The target is a tRNA-binding domain-containing protein from Candidatus Micrarchaeota.

Target sequence: MATLEDFQKLDLRVGKVIDVQDADTKKPMYVLKIDFGELGIKQAIAGIKPFYTEEEILNKKFIFVVNIEPKKIANVLSECMILAASFNDKEKVVILQPEKDIEIGSKVS

Starting nanobody binder, numbered sequentially along the chain: EVQLVESGGGLVQTGDSLRLSCAASGSISSINYMAWFRQAPGKQRELVARVKIDGSTYYADFAKVRFTISRDTAKQTVYLQMSSLRPEDTAVYYCAVSEPLDFYWGQGTQVTVSS

Predicted starting complex, target first:
């Protein structure tokens, strides 16, 4: 059973995607650069390319975990993770957004 | 290490045009895109437009009609042609370069549009 304290260990933030590039990987992935305001720009590698075009995600706000341990994947440093819902073993993958507009870098709880 | 130098800002009147330019120099290994952002007083910085190495462009909704981004690949220079300027376009305009491992900003150039 997760506690409130367990949940509070995650740093969840609203970020705006400012760059979308194809990853140099066998699987179809994007490299994202995300503006978190005062937290700076962070990079993520995400397997959402089969479900989204660049136009659908560039310059839009989504929800990220920003305190995940950084990992190097295909010569790209992945520093955060985009939150998505998936259905039926990734038959559908849908990225989460704020329901109303809110400032870049806002904390999610 | 990439260095970005913006120029072309200034004080203009509503309805005027301005052309911003930004030259990139330094240790440039690979460019994903070059871009313009802006930060108005009391607001967070926002993307205006970007142009990829293949020439494809993206514009924010407020910029689609009135602004044109272009680049000179030989000079590693990006331009922003702004027309029909309005007081709400008053901001510091920043050049940016995206690379696979890094993202670089210029120091910015002030654009002020008076009524």
């Amino acid at each position: 059973m997760a506690t409130l304290e367990d949940f509070q260990k995650l740093d969840l933030r609203v970020g705006k995607v400012i760059d979308v590039q194809d990853a140099d990987t066998k699987k179809p992935m994007y490299v994202l650069k995300i503006d978190f305001g005062e937290l700076g720009i962070k990079q993520a590698i995400a397997g959402i390319k089969p479900f989204y075009t660049e136009e659908e995600i560039l310059n839009k706000k989504f929800i990220f975990v920003v305190n995940i341990e950084p990992k190097k994947i295909a010569n790209v440093l992945s520093e955060c993770m985009i939150l998505a819902a998936s259905f039926n073993d990734k038959e559908k993958v849908v990225i989460l957004q704020p329901e109303k507009d809110i400032e870049i870098g806002s904390k999610v709880s | 290490e990439v260095q970005l130098v913006e120029s072309g800002g200034g004080l203009v009147q509503t309805g005027d045009s301005l052309r911003l330019s930004c030259a990139a120099s330094g240790s440039i290994s690979s460019i994903n895109y070059m871009a313009w952002f802006r930060q108005a007083p009391g607001k967070q910085r926002e993307l205006v437009a970007r142009v990829k190495i293949d020439g494809s462009t993206y514009y924010a909704d407020f910029a689609k009609v009135r602004f044109t981004i272009s680049r000179d690949t030989a000079k590693q220079t990006v331009y922003l042609q702004m027309s029909s300027l309005r007081p709400e376009d008053t901001a510091v305009y920043y050049c940016a370069v995206s690379e696979p491992l890094d993202f670089y900003w210029g120091q910015g150039t002030q654009v002020t549009v008076s009524s």

All structures and effects described here come from computation, and none was measured in an experiment.

Does N32L+Y58F+F103P in the binder improve binding, or is it a liability? It is predicted to be a serious liability. In the parent sequence, N32 rests against target Q21, Y58 lies on target L58 and N59 and hydrogen-bonds to N59, and F103 packs against target I18, K33 and I41. Phenylalanine lacks tyrosine's hydroxyl, and proline cannot match an aromatic ring's reach. The variant has no reliable pose, so the cause is uncertain.

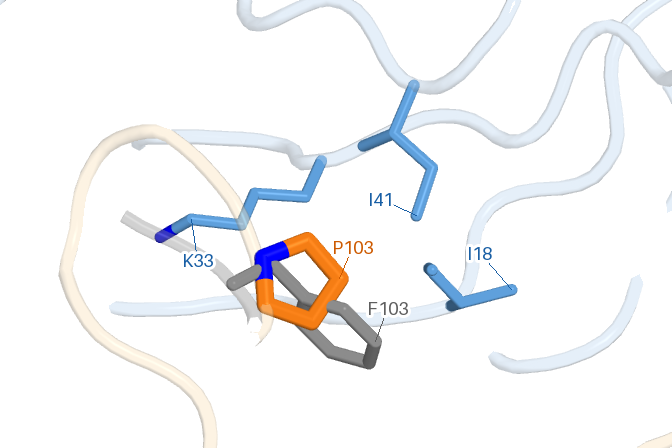
F103P overlaid on the parent pose near target I18, K33 and I41, with the old side chain gray, the new one orange and target residues blue. Each close-up shows one of several predicted models, with close polar atoms joined by dashes; the discussion ignores those that don't recur across predictions.

Is binding preserved, improved or reduced following I31D? Reduced, the prediction says. The binder's I31, in CDR1, has no consistent contact with the target, and the aspartate variant cannot be placed with confidence. The contacts do not explain this loss.

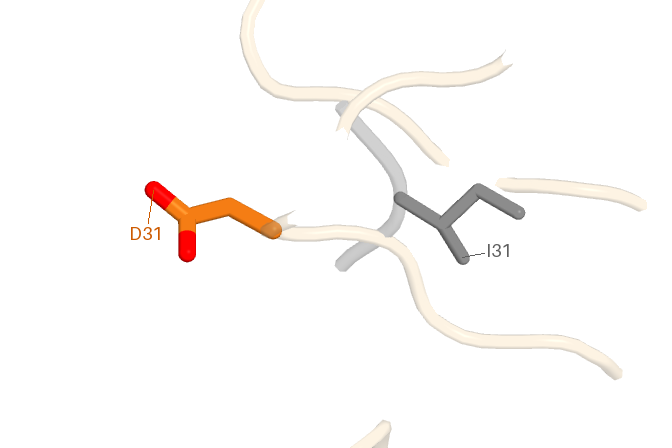
I31D overlaid on the parent pose, with no target residue close enough to draw.

Should we worry about N32T+Y33F+D102F? No, predicted binding stays about the same, and the parent sequence is kept. Binder T32 still meets target Q21, while position 102 only grazes target K33 either way. F33 stays against target D19 but loses tyrosine's packing and backbone hydrogen bond with target I18. Elsewhere, hydrogen bonds to target V20, K33 and Q43 appear as those to N59 and D19 vanish, so gains may offset losses.

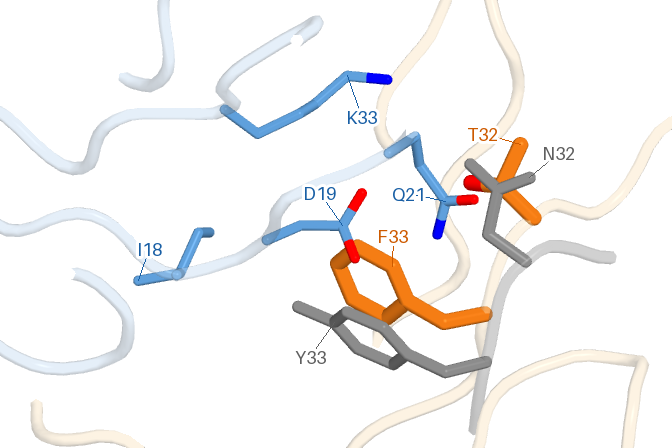
Y33F and N32T with target I18, D19, Q21 and K33.

What does N32S+S98D+F103L do to the interaction? It loosens it greatly in the model, leaving no dependable pose. The parent's S98, in CDR3, hydrogen-bonds to target D19, so an aspartate there could bring two negative charges together. The smaller S32 and L103 might also cover less of the target, and these effects cannot be separated.

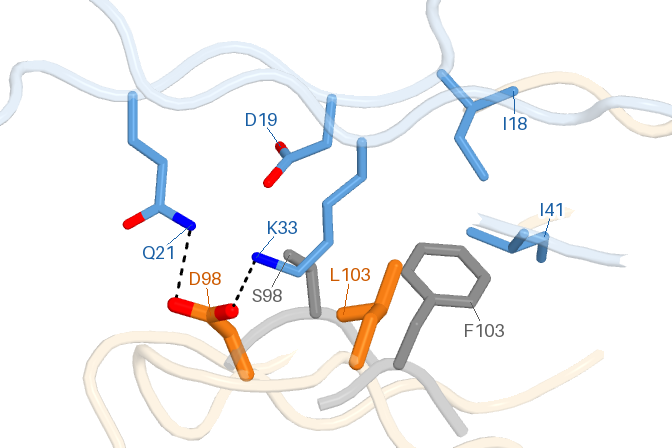
F103L and S98D with target I18, D19, Q21, K33 and I41.

Is Y58H+S98Y+F103Y harmful or helpful to the complex? Very harmful, by prediction. No trustworthy pose emerges, but the parent's contacts suggest possible reasons. Histidine offers target L58 a smaller, more polar ring, Y98 puts bulk where a serine bonds to target D19, and Y103 adds a hydroxyl near the nonpolar target I18 and I41.

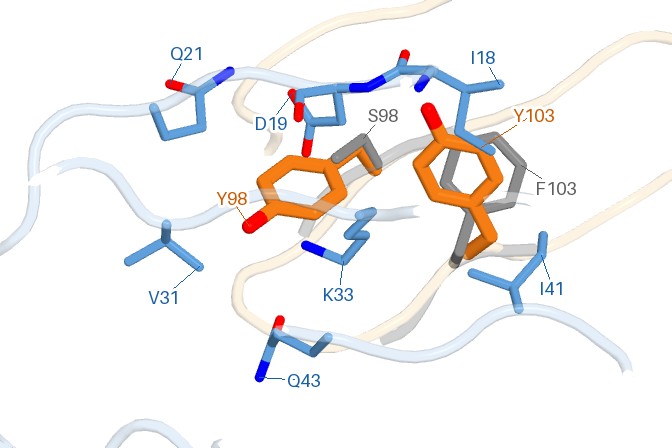
F103Y and S98Y overlaid on the parent pose near target I18, D19, Q21, K33 and I41.

Tighter or looser binding after Y58S+P100R+F103L? Much looser is the prediction, and the binder's placement is uncertain. The parent's P100 only brushes target K33 and Q43, whereas its Y58 and F103 each pack against several target residues. Removing both rings is a plausible cause, though neither is tested alone.

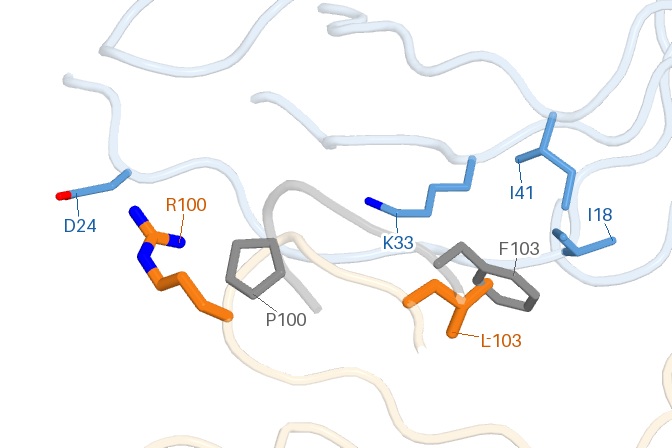
F103L and P100R with target I18, D24, K33 and I41.

Does Y33T improve binding, or is it a liability? It greatly improves predicted binding, and this variant becomes the parent sequence. Tyrosine packs on target I18 and D19 and bonds to the I18 backbone, while threonine hydrogen-bonds to target D19 and Q21. Binder K52 also gains a bond to the target V20 backbone, and binder S98 gains one to target K33. This polar patch seems to prefer a side chain that bonds with D19 over a ring that lies against it.

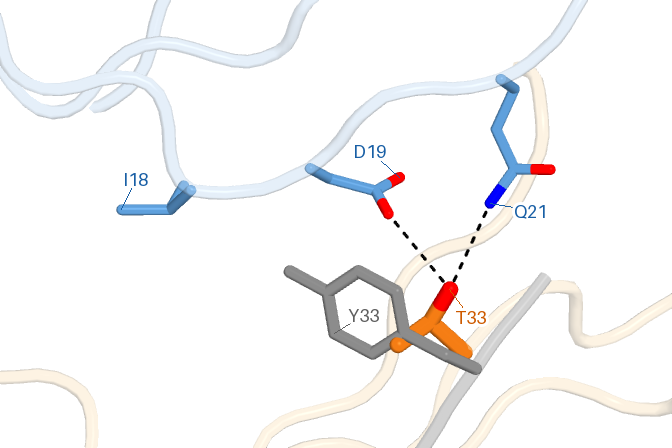
Y33T with target I18, D19 and Q21.

Is binding preserved, improved or reduced following N32S+Y58A+S98P? Sharply reduced in the model. Binder S32 and A58 barely reach target Q21 and L58, and the contact with target N59 at position 58 disappears. P98 sits against target D19 and K33 but has no hydroxyl to bond with them. Binder T33 also loses its bond to D19, so the damage probably spreads across all three loops.

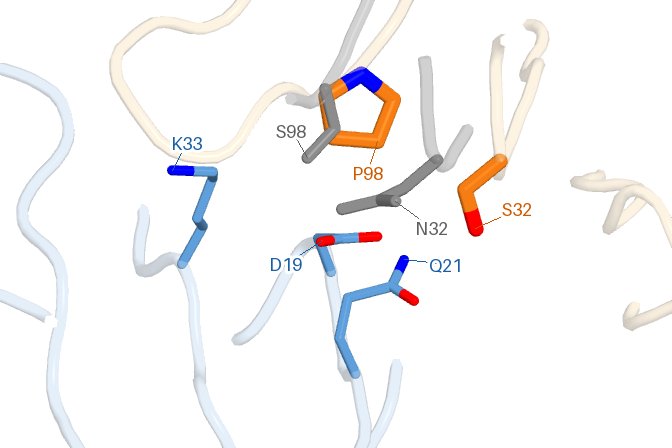
S98P and N32S with target D19, Q21 and K33.

Is T33Y+Y58F+E99R cause for concern? Yes, binding is predicted to worsen. Binder Y33 trades threonine's bonds to target D19 and Q21 for one to the I18 backbone, and binder K52 lets go of target V20. F58 keeps its packing but cannot hydrogen-bond to target N59. R99 preserves the bond to target K33, which uses the binder's backbone. Reversing the earlier gain at position 33 likely contributes.

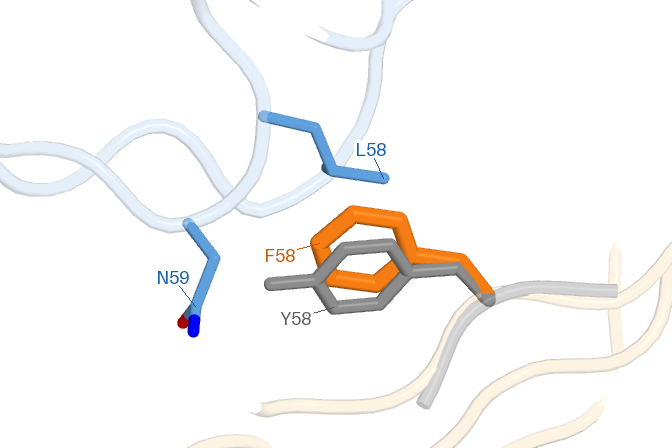
Y58F with target L58 and N59.

What does N32W+T33Y+Y58N do to the interaction? It is expected to loosen it severely, and no convincing pose is found. Two large rings in CDR1 may crowd target D19 and Q21, where the parent's T33 forms hydrogen bonds. Asparagine at binder position 58 also has little nonpolar surface to offer target L58.

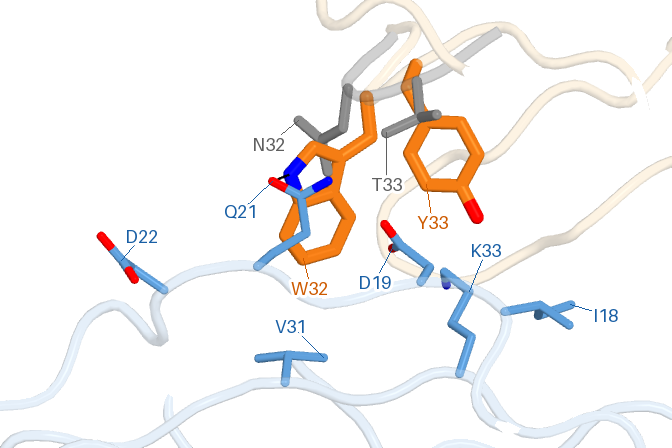
T33Y and N32W with target I18, D19, Q21 and nearby residues.

Is K52P harmful or helpful to the complex? Very harmful, according to the model. The binder's K52, in CDR2, forms a salt bridge with target E54 and a hydrogen bond to the target V20 backbone. Proline has neither the charge nor a donor, and it could also distort the loop. Without a reliable pose, those explanations cannot be told apart.

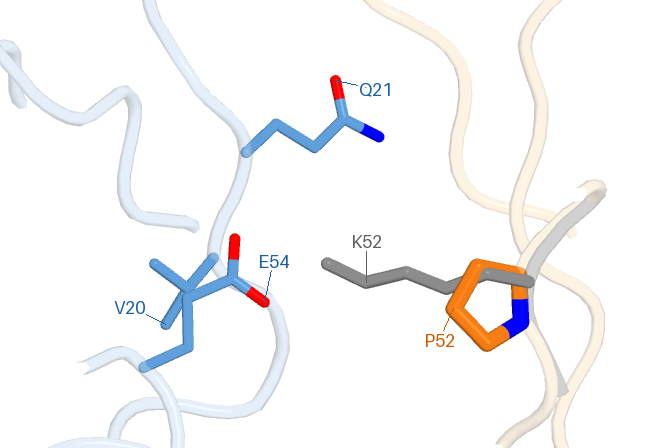
K52P with target V20, Q21 and E54.

Tighter or looser binding after R50T+Y58I+F103L? Far looser, as computed. Binder T50 gives up arginine's salt bridge to target E54. I58 packs on target E54, E55 and L58 but leaves N59, and L103 keeps target K33 and I41 but loses I18. Binder W105 picks up I18 and binder S98 bonds to target Q21, while binder T33 loses target D19. The new contacts apparently cannot replace the old ones.

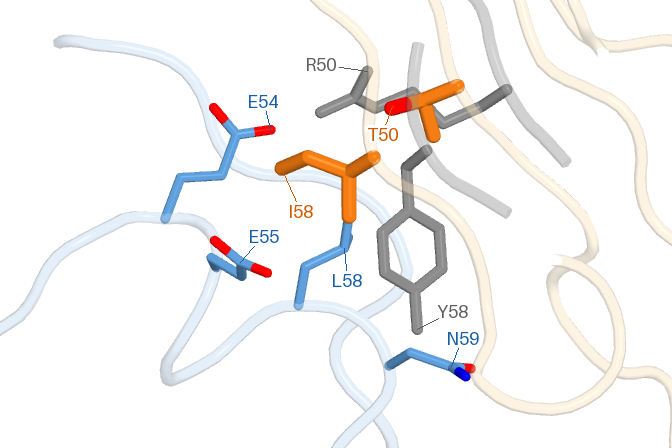
Y58I and R50T with target E54, E55, L58 and N59.

Does P100R improve binding, or is it a liability? Neither; it is predicted to be neutral, and the parent sequence stays. Where proline skims target K33 and Q43, arginine reaches the target A74 backbone with a hydrogen bond and packs on target V76. These contacts bring no net gain, perhaps because a flexible side chain is costly to hold still.

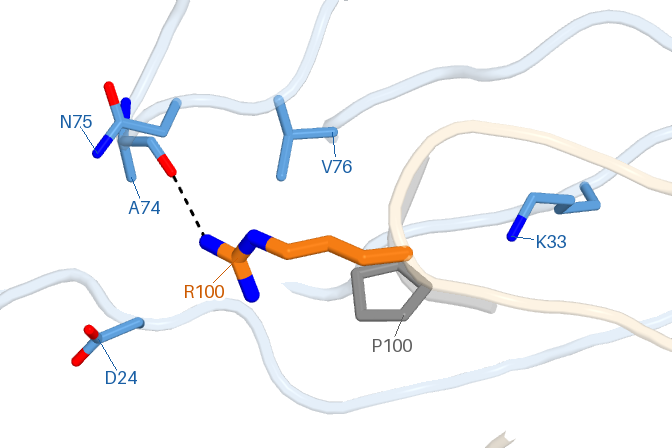
P100R with target K33, A74, N75 and V76.

Is binding preserved, improved or reduced following E99Q+P100K+L101S? Improved in the prediction, and all three substitutions are carried forward. Binder Q99 keeps the backbone bond to target K33, and K100 adds another while packing on target V76. Leucine at 101 scarcely meets target N75, whereas S101 bonds to that residue's backbone and, through its own backbone, to target Q43. Binder S98 takes over the target Q21 bond from T33. CDR3 appears better anchored, though no single substitution can be credited.

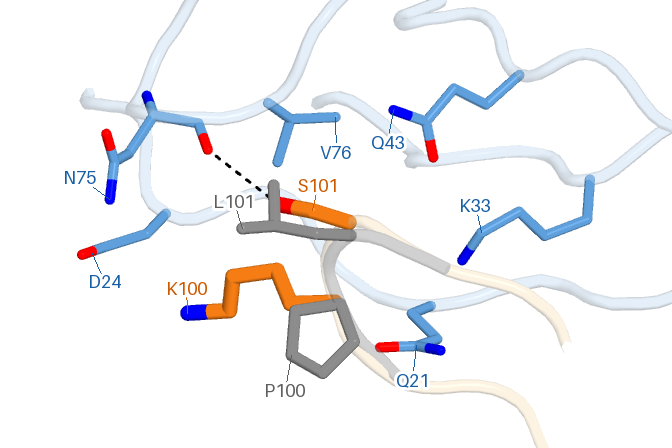
P100K and L101S with target K33, Q43, N75 and V76.

Should we worry about R50A+S98R+D102N? Yes, predicted binding falls steeply, and the pose is unresolved. Alanine cannot keep the parent R50's salt bridge to target E54 or its packing on target L58. Arginine may be too large at binder position 98, where serine bonds to target D19, Q21 and K33. The parent's D102 has little target contact to lose.

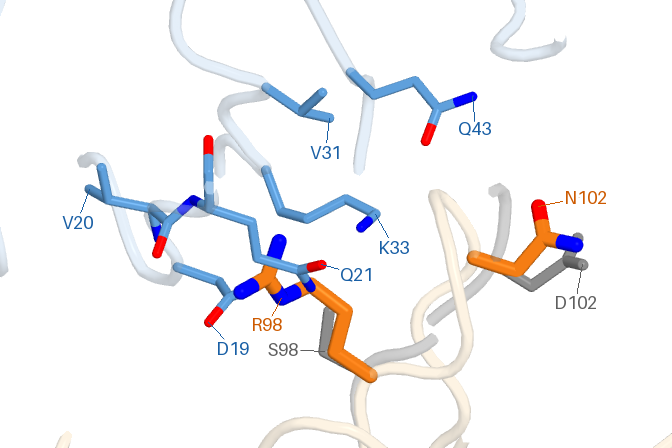
S98R and D102N overlaid on the parent pose near target D19, Q21, K33 and Q43.

What does K52M+Q99N+D102N do to the interaction? It loosens the modelled interaction considerably. Binder M52 is about as long as lysine but uncharged, and both the salt bridge to target E54 and the bond to target V20 vanish. N99 adds a backbone bond to target Q21 and N102 stays peripheral, while binder S98 and K100 lose contacts. Alongside K52P, this suggests that the lysine's charged tip matters.

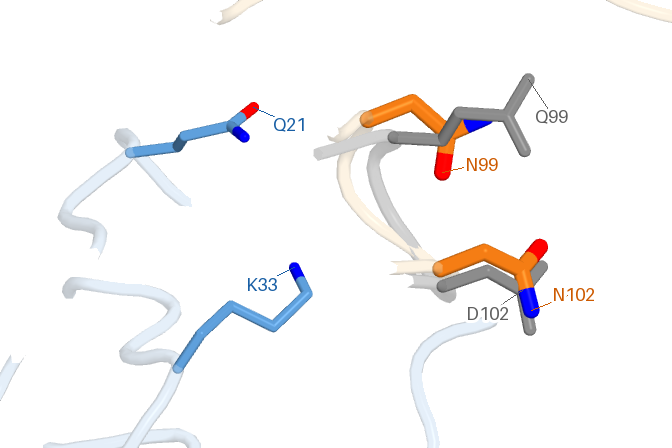
Q99N and D102N with target Q21 and K33.

Is N32P+T33Y+K100P harmful or helpful to the complex? It is predicted to be very harmful. Binder P32 still touches target Q21, but Y33 swaps the hydrogen bond to target D19 for one to the I18 backbone. P100 loses the backbone bond to target K33 and hardly meets V76, and binder S101 and S98 lose bonds to target Q43 and Q21. The variant seems to undo much of both earlier gains.

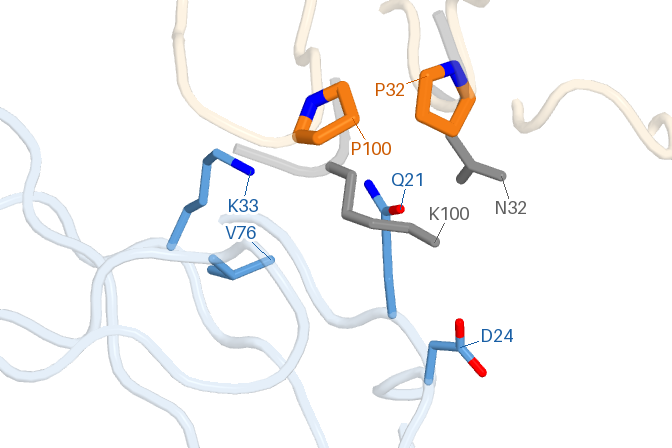
K100P and N32P with target Q21, D24, K33 and V76.

Tighter or looser binding after I31D+T33R+I53R? Tighter, by prediction, and this becomes the parent sequence. Binder R33 turns threonine's hydrogen bond with target D19 into a salt bridge, packs on target Q21 and bonds to the target V20 backbone, which binder K52 releases. Binder N32 and R50 lose some packing. D31 only grazes Q21 and R53 has no lasting target contact. Since I31D alone was unfavorable in the starting sequence, R33 is the likeliest contributor, though it is not isolated.

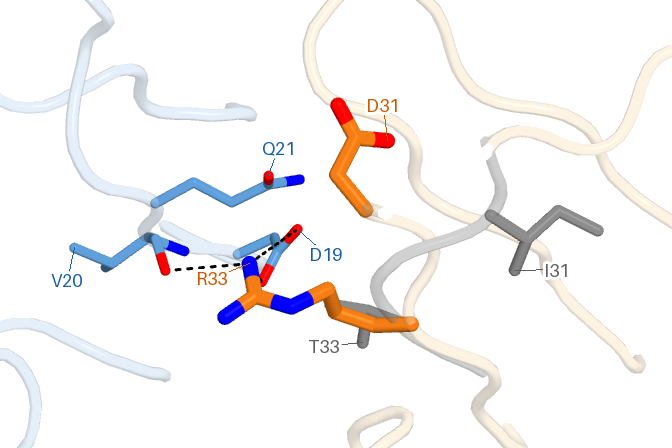
T33R and I31D with target D19, V20 and Q21.

Does R33F+R50G+Y58L improve binding, or is it a liability? The model makes it a major liability. Binder F33 merely rests on target D19, G50 leaves target E54 without one of its partners, and L58 keeps target L58 but loses N59. Two salt bridges go at once, and nonpolar packing apparently cannot compensate.

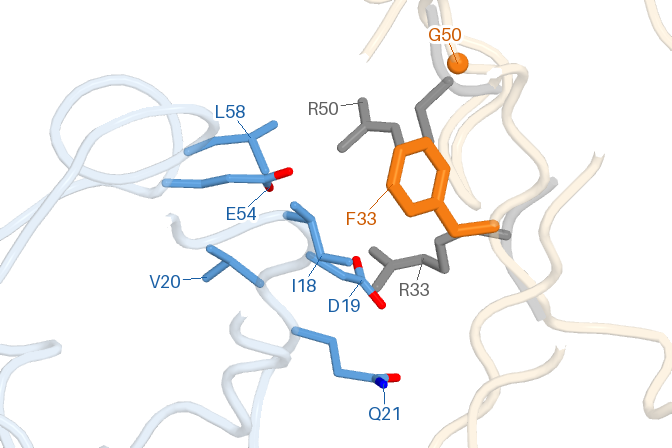
R33F and R50G with target D19, V20, Q21, E54 and L58.

The best design overall combines I31D+Y33R+I53R+E99Q+P100K+L101S relative to the start. It has a confidently modelled interface and is predicted to bind far better.

Final sequence: EVQLVESGGGLVQTGDSLRLSCAASGSISSDNRMAWFRQAPGKQRELVARVKRDGSTYYADFAKVRFTISRDTAKQTVYLQMSSLRPEDTAVYYCAVSQKSDFYWGQGTQVTVSS

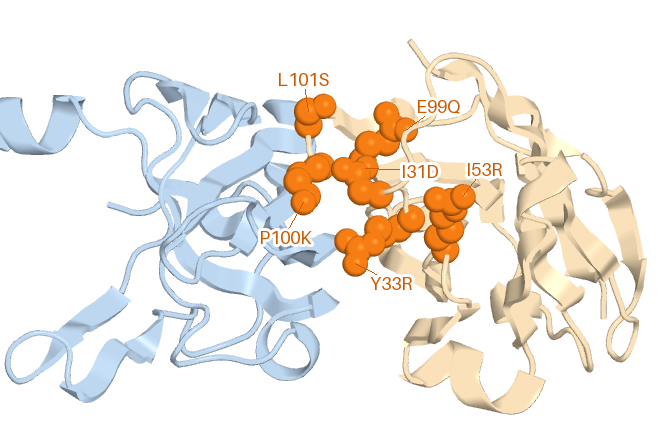
The final complex, with the target pale blue, the binder pale orange and side chains that differ from the start as orange spheres.

For this target, the predictions favor positive side chains facing its acidic residues: binder R33 against target D19, and binder R50 and K52 against target E54. Threonine also serves at 33, where aromatic rings do less well. In CDR3 they favor a small serine at 98 beside target D19, with Q99, K100 and S101 offering backbone hydrogen bonds to target K33 and Q43.

They also favor keeping binder Y58 on target L58 and N59, and binder F103 on target I18, K33 and I41. Every variant replacing either ring fares worse, although always alongside other substitutions. Framework residues F37, Q44, L47 and W105 contact target I18, E103 and I104, N59, and I41 respectively, but their alternatives are untested. The changes to avoid, on these predictions, are removing the charge at binder position 50 or 52, restoring a ring at 33, replacing S98 with a bulky, acidic or proline residue, and giving up the aromatic side chains at 58 and 103.